# Shaping a helical minibinder against Pyrde_0336

The starting design is a 64-residue minibinder that lays two helices against the UPF0200 protein Pyrde_0336, from the TACK group. All structures here are computed, and every statement about binding is a prediction from those models, not a measurement.

Target sequence: MEQQSRLIVLVSGMPGSGKSMFSSIARNMGIPVYVMGDVIREEARRRGLEPTPANLNMIARLLREEYGPAVVAERIAEKLREDPSPVVLIDGVRSLVEVEVFEKLGRVVIVAVHASPRTRFERLRRRGRPGDPQTWEEFRQRDLTELGFGLGSVIALADYMLVNEGPATEFKEKARMLLAGLVADGS

Starting binder: DDDFTLEDFIAQIREMLRALRRLVRRMRREGDEEKYAKKIERTLRLIERSAERFIEKLEKEAAQ

Backbone model:
């Protein structure tokens, strides 16, 4: 009975928006955090593959082709059935099909984390990890790829939007306020 | 980012307690304990989990 009224917070954002900081704050509040990309990394591990960007992209494509566009969300849903927590957060939902999976398991609230393309590009370039864009053209191609998954629709239909353009301390304060309010009221 | 400082914890707890006080005020204003009881319990449980998580971090750091 109570598990069907569970609060499921979905957090989404374009690459470089600072979505991971929102999830870290939730984790520190004691909210279990499930990362969509972890499903792909677990599958790589099962197949004995190194979790390189190329291998992870290949596995994501293969799983989607074999089991459908909601496969990652459905695997998270299986984990949630064993989790008694009254509030959970899902990090990295990229399509409305995935949102629909979670809506069957509880009350869904979508939080979008936004930063301007210029800010996101500068953050990713400064970070400089393998796979991060070094030119504007690479950055735009990555954005178009993410939008092709349906991420723009998730962001556009979010219940809440947090803008992350300023100091990290300001974003942290907004995130704490939003999360505390959702836990208490769910509105 | 694993940087969960005492300052972060205090700020987090303060926000959660503020939310709890709003729930209690609504409950008293509306006179409907049953409507708000589960929301209050949920909020209290997460405050406890947040504190337990921070205490565990302090214990691990002291053991190093």

Binder helix 1 runs along the target's R176, A180 and A184, with salt bridges at either end. Helix 2 crosses the target's N28, M29 and G30 and reaches P86 and V183. Each design edits the binder and is compared with the template, the best design so far.

## 1. R53D

R53, on helix 2, rests against the target's R27 and N28 and hydrogen-bonds to N28. Replacing it with aspartate loosens the predicted grip drastically, and no reliable bound arrangement emerges. Aspartate might seem a natural partner for R27, but it probably lacks the reach to replace arginine's packing and hydrogen bond.

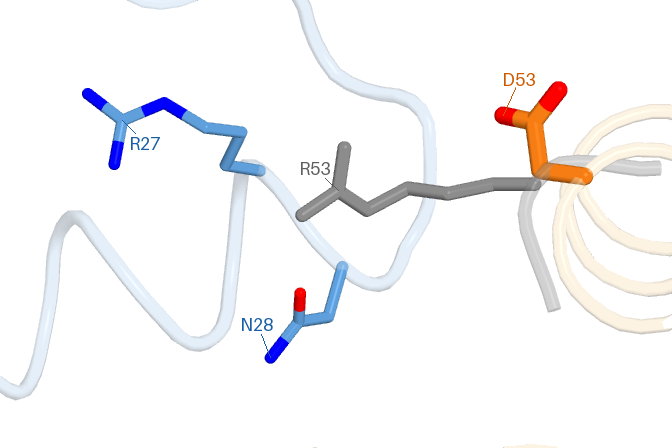
R53D beside the target's R27 and N28, with the old side chain gray, the new one orange and target residues blue. These views use one predicted model apiece and draw its polar contacts as dashes; a bond that most other predictions lack is treated as absent in the text.

## 2. A19P

A19, on helix 1, sits against the target's A180. Proline here does essentially nothing to predicted binding, and the template stays. It touches both A180 and A184, and its compact ring apparently fits, although proline usually strains a helix.

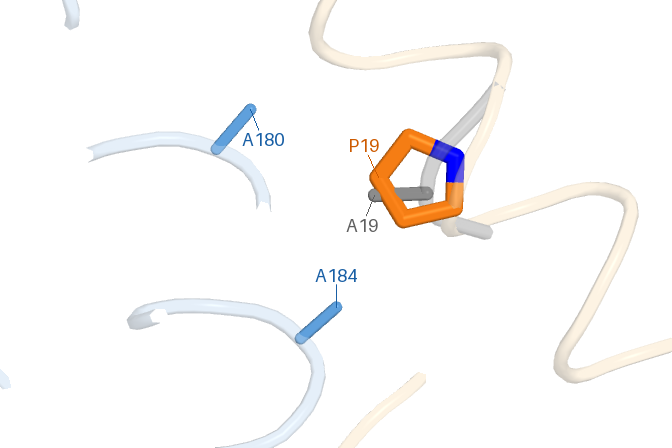
A19P with the target's A180 and A184.

## 3. R45M

R45, on helix 2, only grazes the target's P86. According to the prediction, methionine makes the binder better at holding the target, and this becomes the template. M45 settles against P86, where a flexible nonpolar chain plausibly suits the proline ring better than a charged one.

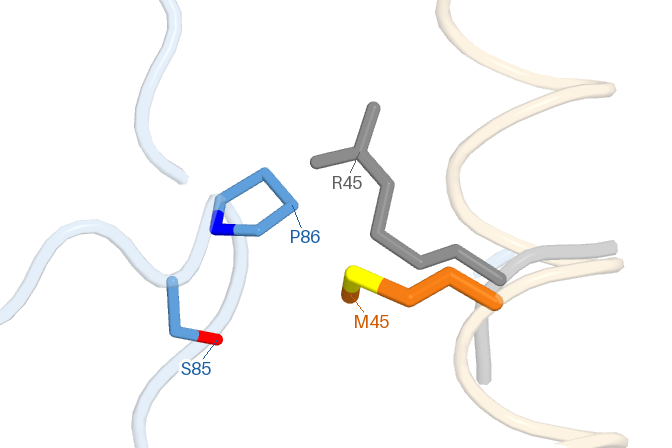
R45M with the target's S85 and P86.

## 4. A19L

This edit puts leucine in place of the alanine facing the target's A180. The modelled interface is much less stable, so A19 stays. Leucine reaches A180 and A184, as proline did, but the binder's E15 loses contact with the target's R176. I suspect the longer, branched side chain wedges apart helices that need to lie close.

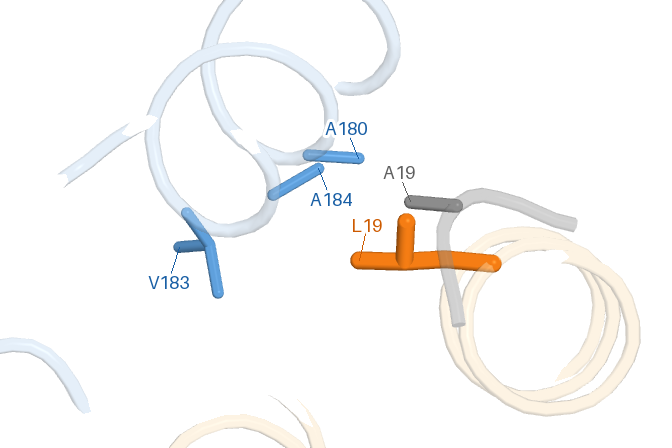
A19L with the target's A180, V183 and A184.

## 5. E15A

E15, on helix 1, leans on the target's R176 and M177. Trimming it to alanine keeps the predicted grip as it was, and the edit is set aside. Alanine still meets R176, which suggests that the carboxylate and the M177 contact add little.

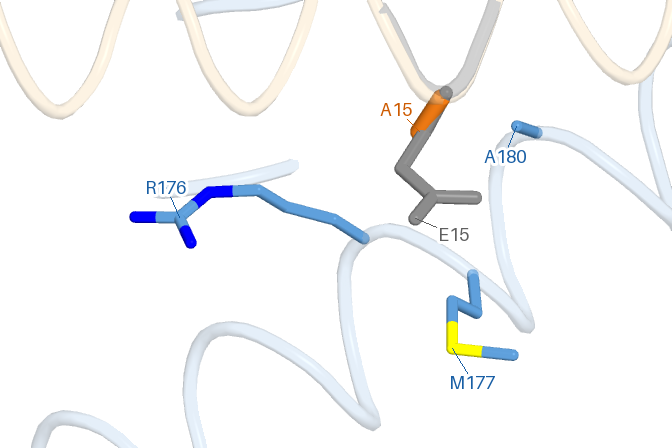
E15A with the target's R176, M177 and A180.

## 6. M16Y

M16, on helix 1, touches the target's M29. Tyrosine improves predicted binding and enters the template. It keeps that contact, extends to A180 and V183, and hydrogen-bonds to the M29 backbone. Bridging the target's two helices this way probably outweighs the packing lost elsewhere, including that of the binder's L46 against the target's G30 and I31.

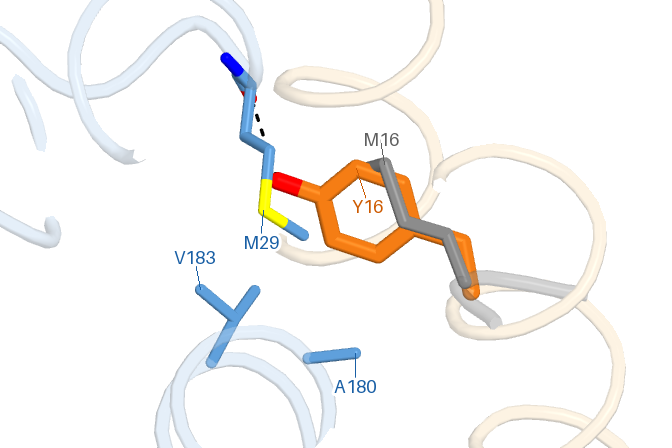
M16Y with the target's M29, A180 and V183.

## 7. A11G

A11, on helix 1, lies against the target's R176. With glycine, the binder is predicted to hold the target no better or worse, and the template is unchanged. G11 scarcely reaches R176, so the methyl group seems dispensable.

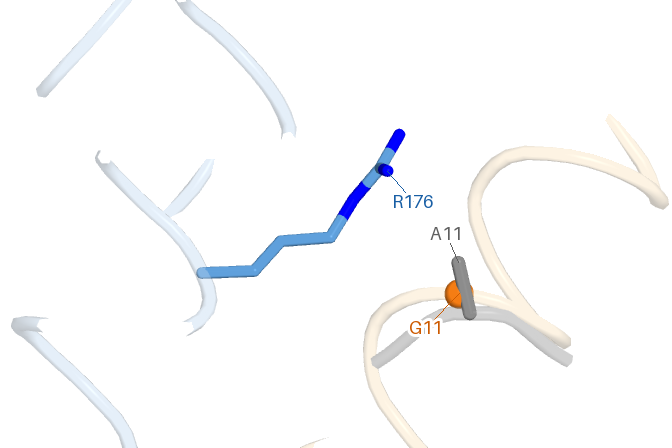
A11G with the target's R176.

## 8. D1N+A11L+R26Y+K39L

The binder's D1 makes a backbone hydrogen bond to the target's S24, and A11 touches R176. The binder's R26 and K39 both pair with the target's D185, and K39 also touches A184. After these edits the computed interface is far less stable, with no trustworthy placement, and none is kept. Stripping positive charge from around D185 while adding bulk could be responsible, but no single edit can be blamed.

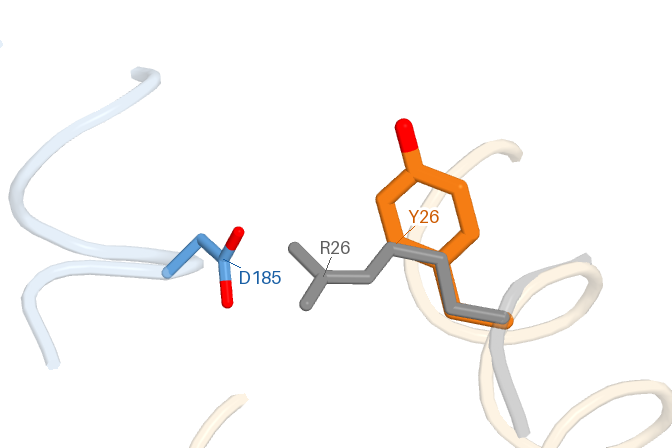
R26Y near the target's D185, with the variant laid onto the earlier design's pose.

## 9. R26A

Here the edit is confined to R26, the helix 1 partner of the target's D185. Alanine leaves the predicted grip about the same and is not adopted. It makes no lasting target contact, so losing this salt bridge alone is unlikely to explain design 8.

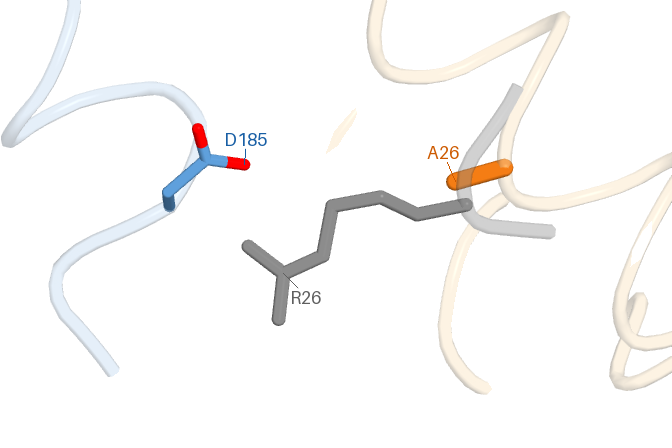
R26A with the target's D185.

## 10. F4S+T43P

F4, in the binder's opening loop, rests on the target's N28, while T43, on helix 2, skims V183 and A184. The pair of edits reduces predicted binding and is dropped. S4 hardly reaches N28, and although P43 meets V183, the binder's K39 and R42 lose packing against A184 and V87, respectively. Either the missing aromatic ring or a proline-distorted helix could be the cause.

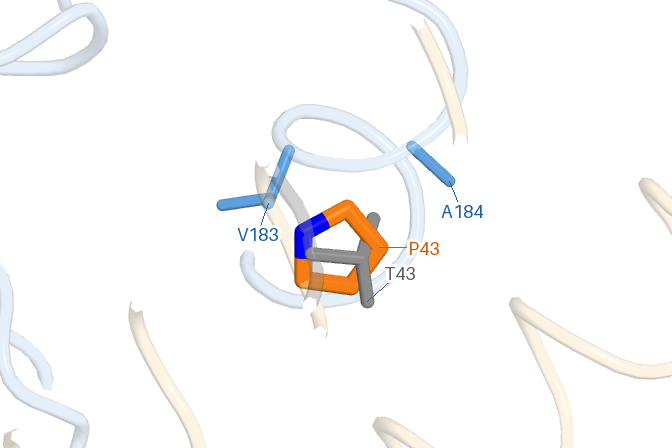
T43P with the target's V183 and A184.

## 11. D8Y+K39Y

D8, on helix 1, forms salt bridges with the target's K172 and R176, while the binder's K39 contacts A184 and pairs with D185. With tyrosine at both positions, the binder is predicted to hold the target far worse, and the template stands. The model finds no convincing way to dock it. Bulky neutral rings probably cannot replace these charge pairs, though their separate costs are unknown.

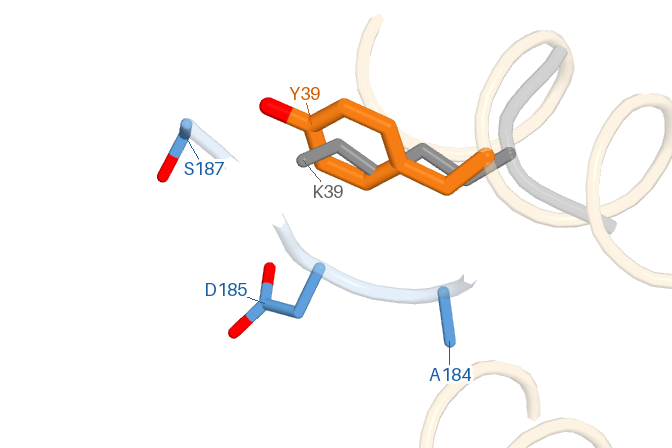
K39Y near the target's A184, D185 and S187, with the variant laid onto the earlier design's pose.

## 12. A11G+Q12V+E15A+V24G

All four edits lie on helix 1. A11 touches the target's R176, and E15 touches R176 and M177. Q12 contacts the target's M29 and R176 and hydrogen-bonds to its N28 backbone, while V24 has no persistent partner on the target. The modelled interface is more stable, and all four enter the template.

V12 lies against M29, A15 retains R176, G11 just brushes it, and G24 stays out of contact. A11G and E15A were each neutral alone, so valine's nonpolar fit against methionine is an attractive explanation, but V24G or the combination could also account for the gain.

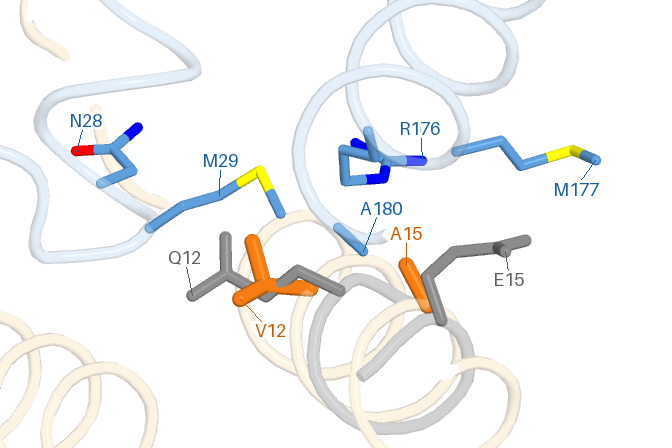
Q12V and E15A with the target's N28, M29, R176, M177 and A180.

## 13. R26E+L46A

R26 pairs with the target's D185, and L46, on helix 2, lies against V87 and V183. The two edits tighten the predicted grip and are carried forward.

E26 puts like charge near D185, and A46 only skims the target's M29, G30 and V183, so their own contacts do not explain the result. The binder's R42, however, trades packing against V87 and V183 for hydrogen bonds to the A184 and D185 backbone, while M45 leaves P86. Less bulk at position 46 may let helix 2 reseat, though neither edit was tried alone.

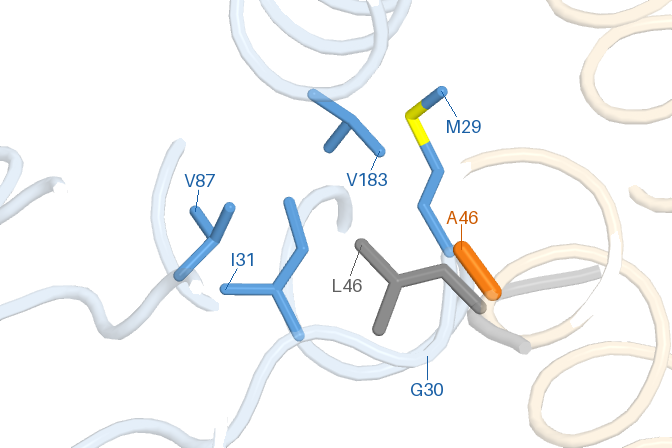
L46A with the target's M29, G30, I31, V87 and V183.

## 14. T43Q

T43 lies at the edge of contact with the target's V183 and A184. Glutamine reduces predicted binding, so threonine stays. Q43 presses against both and hydrogen-bonds to the A184 backbone, but the binder's K39 and R42 lose their bonds to the D185 backbone. Although they find other polar contacts, the new arrangement is apparently less favorable.

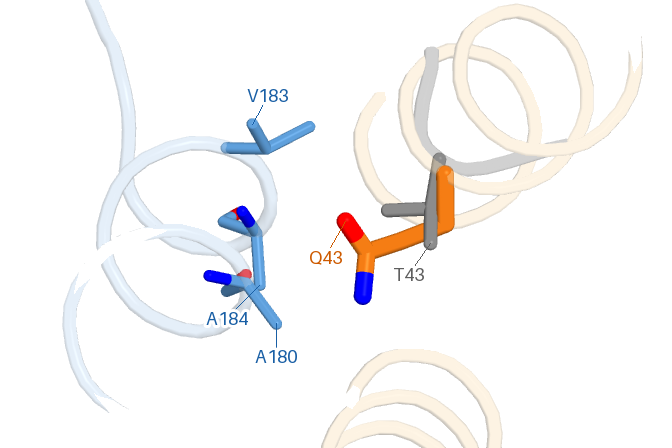
T43Q with the target's A180, V183 and A184.

## 15. Y16L+R49L

Y16 spans the target's M29, A180 and V183 and bonds to the M29 backbone. R49, on helix 2, lies against the target's G30 and bonds to its backbone. With two leucines, the binder is predicted to hold the target less well, and both are discarded. L16 still touches M29 and A180, and L49 touches G30, but the hydrogen bonds and the reach to V183 are gone. That fits design 6, although the loss cannot be divided between the edits.

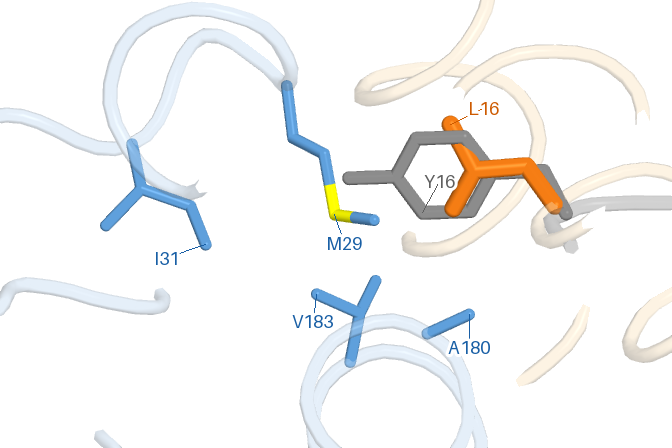
Y16L with the target's M29, I31, A180 and V183.

## 16. R42Q

R42 rests on the target's P86 and hydrogen-bonds to the backbone of V183, A184 and D185. With glutamine the modelled interface is about as stable as before, and the template keeps arginine. Q42 retains the P86 contact and the V183 bond, suggesting that neither the charge nor the full network is essential.

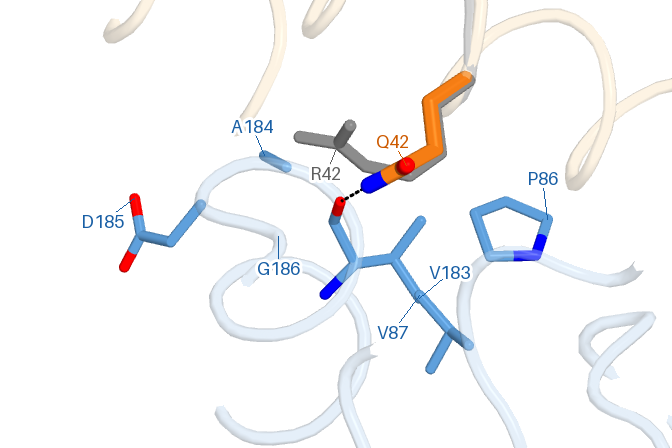
R42Q with the target's P86, V87, V183, A184, D185 and G186.

## 17. F4K+R22Y+L23R+R42K

The binder's F4 touches the target's N28, R22 pairs with D185, and L23 covers A184. R42 meets the target's P86 and the backbone from V183 to D185. Together the edits loosen the predicted grip severely, leaving no credible bound model, and are rejected. Since position 42 tolerates glutamine, I would look first at the lost salt bridge and the charges replacing nonpolar side chains, but none is isolated.

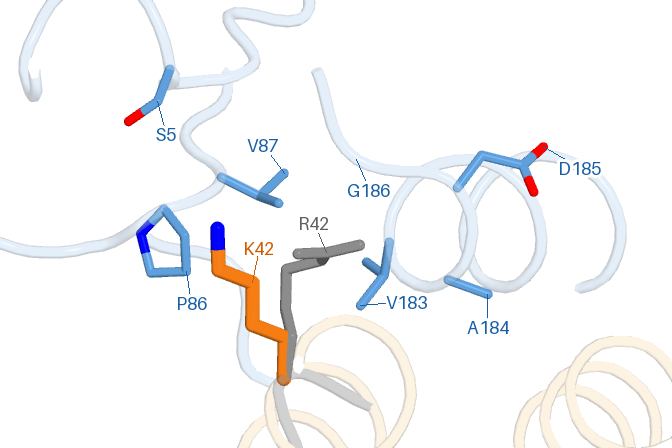
R42K near the target's S5, P86, V87, V183, A184, D185 and G186, with the variant laid onto the earlier design's pose.

## The resulting binder

The best overall is design 13, which carries A11G+Q12V+E15A+M16Y+V24G+R26E+R45M+L46A. It is predicted to bind far better than the start, with a confidently modelled interface.

Final binder: DDDFTLEDFIGVIRAYLRALRRLGREMRREGDEEKYAKKIERTLMAIERSAERFIEKLEKEAAQ

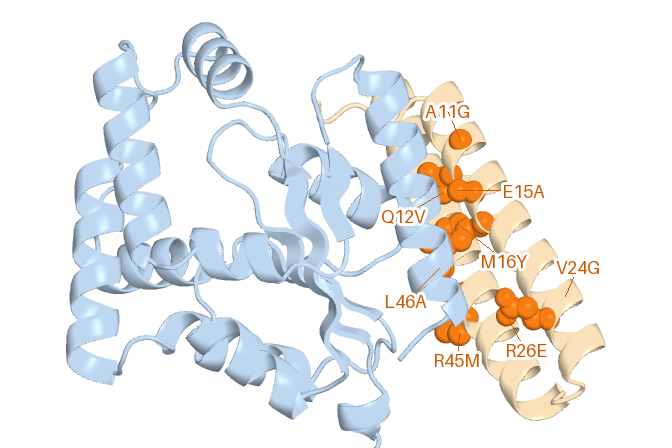
The whole final complex, with the target pale blue, the binder pale orange and side chains that differ from the start as orange spheres.

## What this target wants

The predictions favor a close nonpolar fit over the target's M29, A180, V183 and A184, supported by hydrogen bonds to its backbone. On binder helix 1, that means tyrosine at 16 and a compact residue at 19. Valine at 12 and leucine at 23 complete this surface, though neither was tested alone, and positions 11 and 15 can be small.

On helix 2, the predictions favor arginine over aspartate at 53, beside the target's N28, and a long hydrogen-bond donor at 42, either arginine or glutamine. Methionine at 45 helps when introduced, although its target contact later fades. Evidence from combined edits also supports keeping the binder's F4 against N28, R49 against G30, D8 opposite K172 and R176, and R22 and K39 near D185. Position 26 needs no positive charge.

The models argue against leucine at 19, glutamine at 43, and removing several salt bridges at once. Extra contacts alone do not promise better predicted binding, since a larger side chain can disturb those its neighbors already make.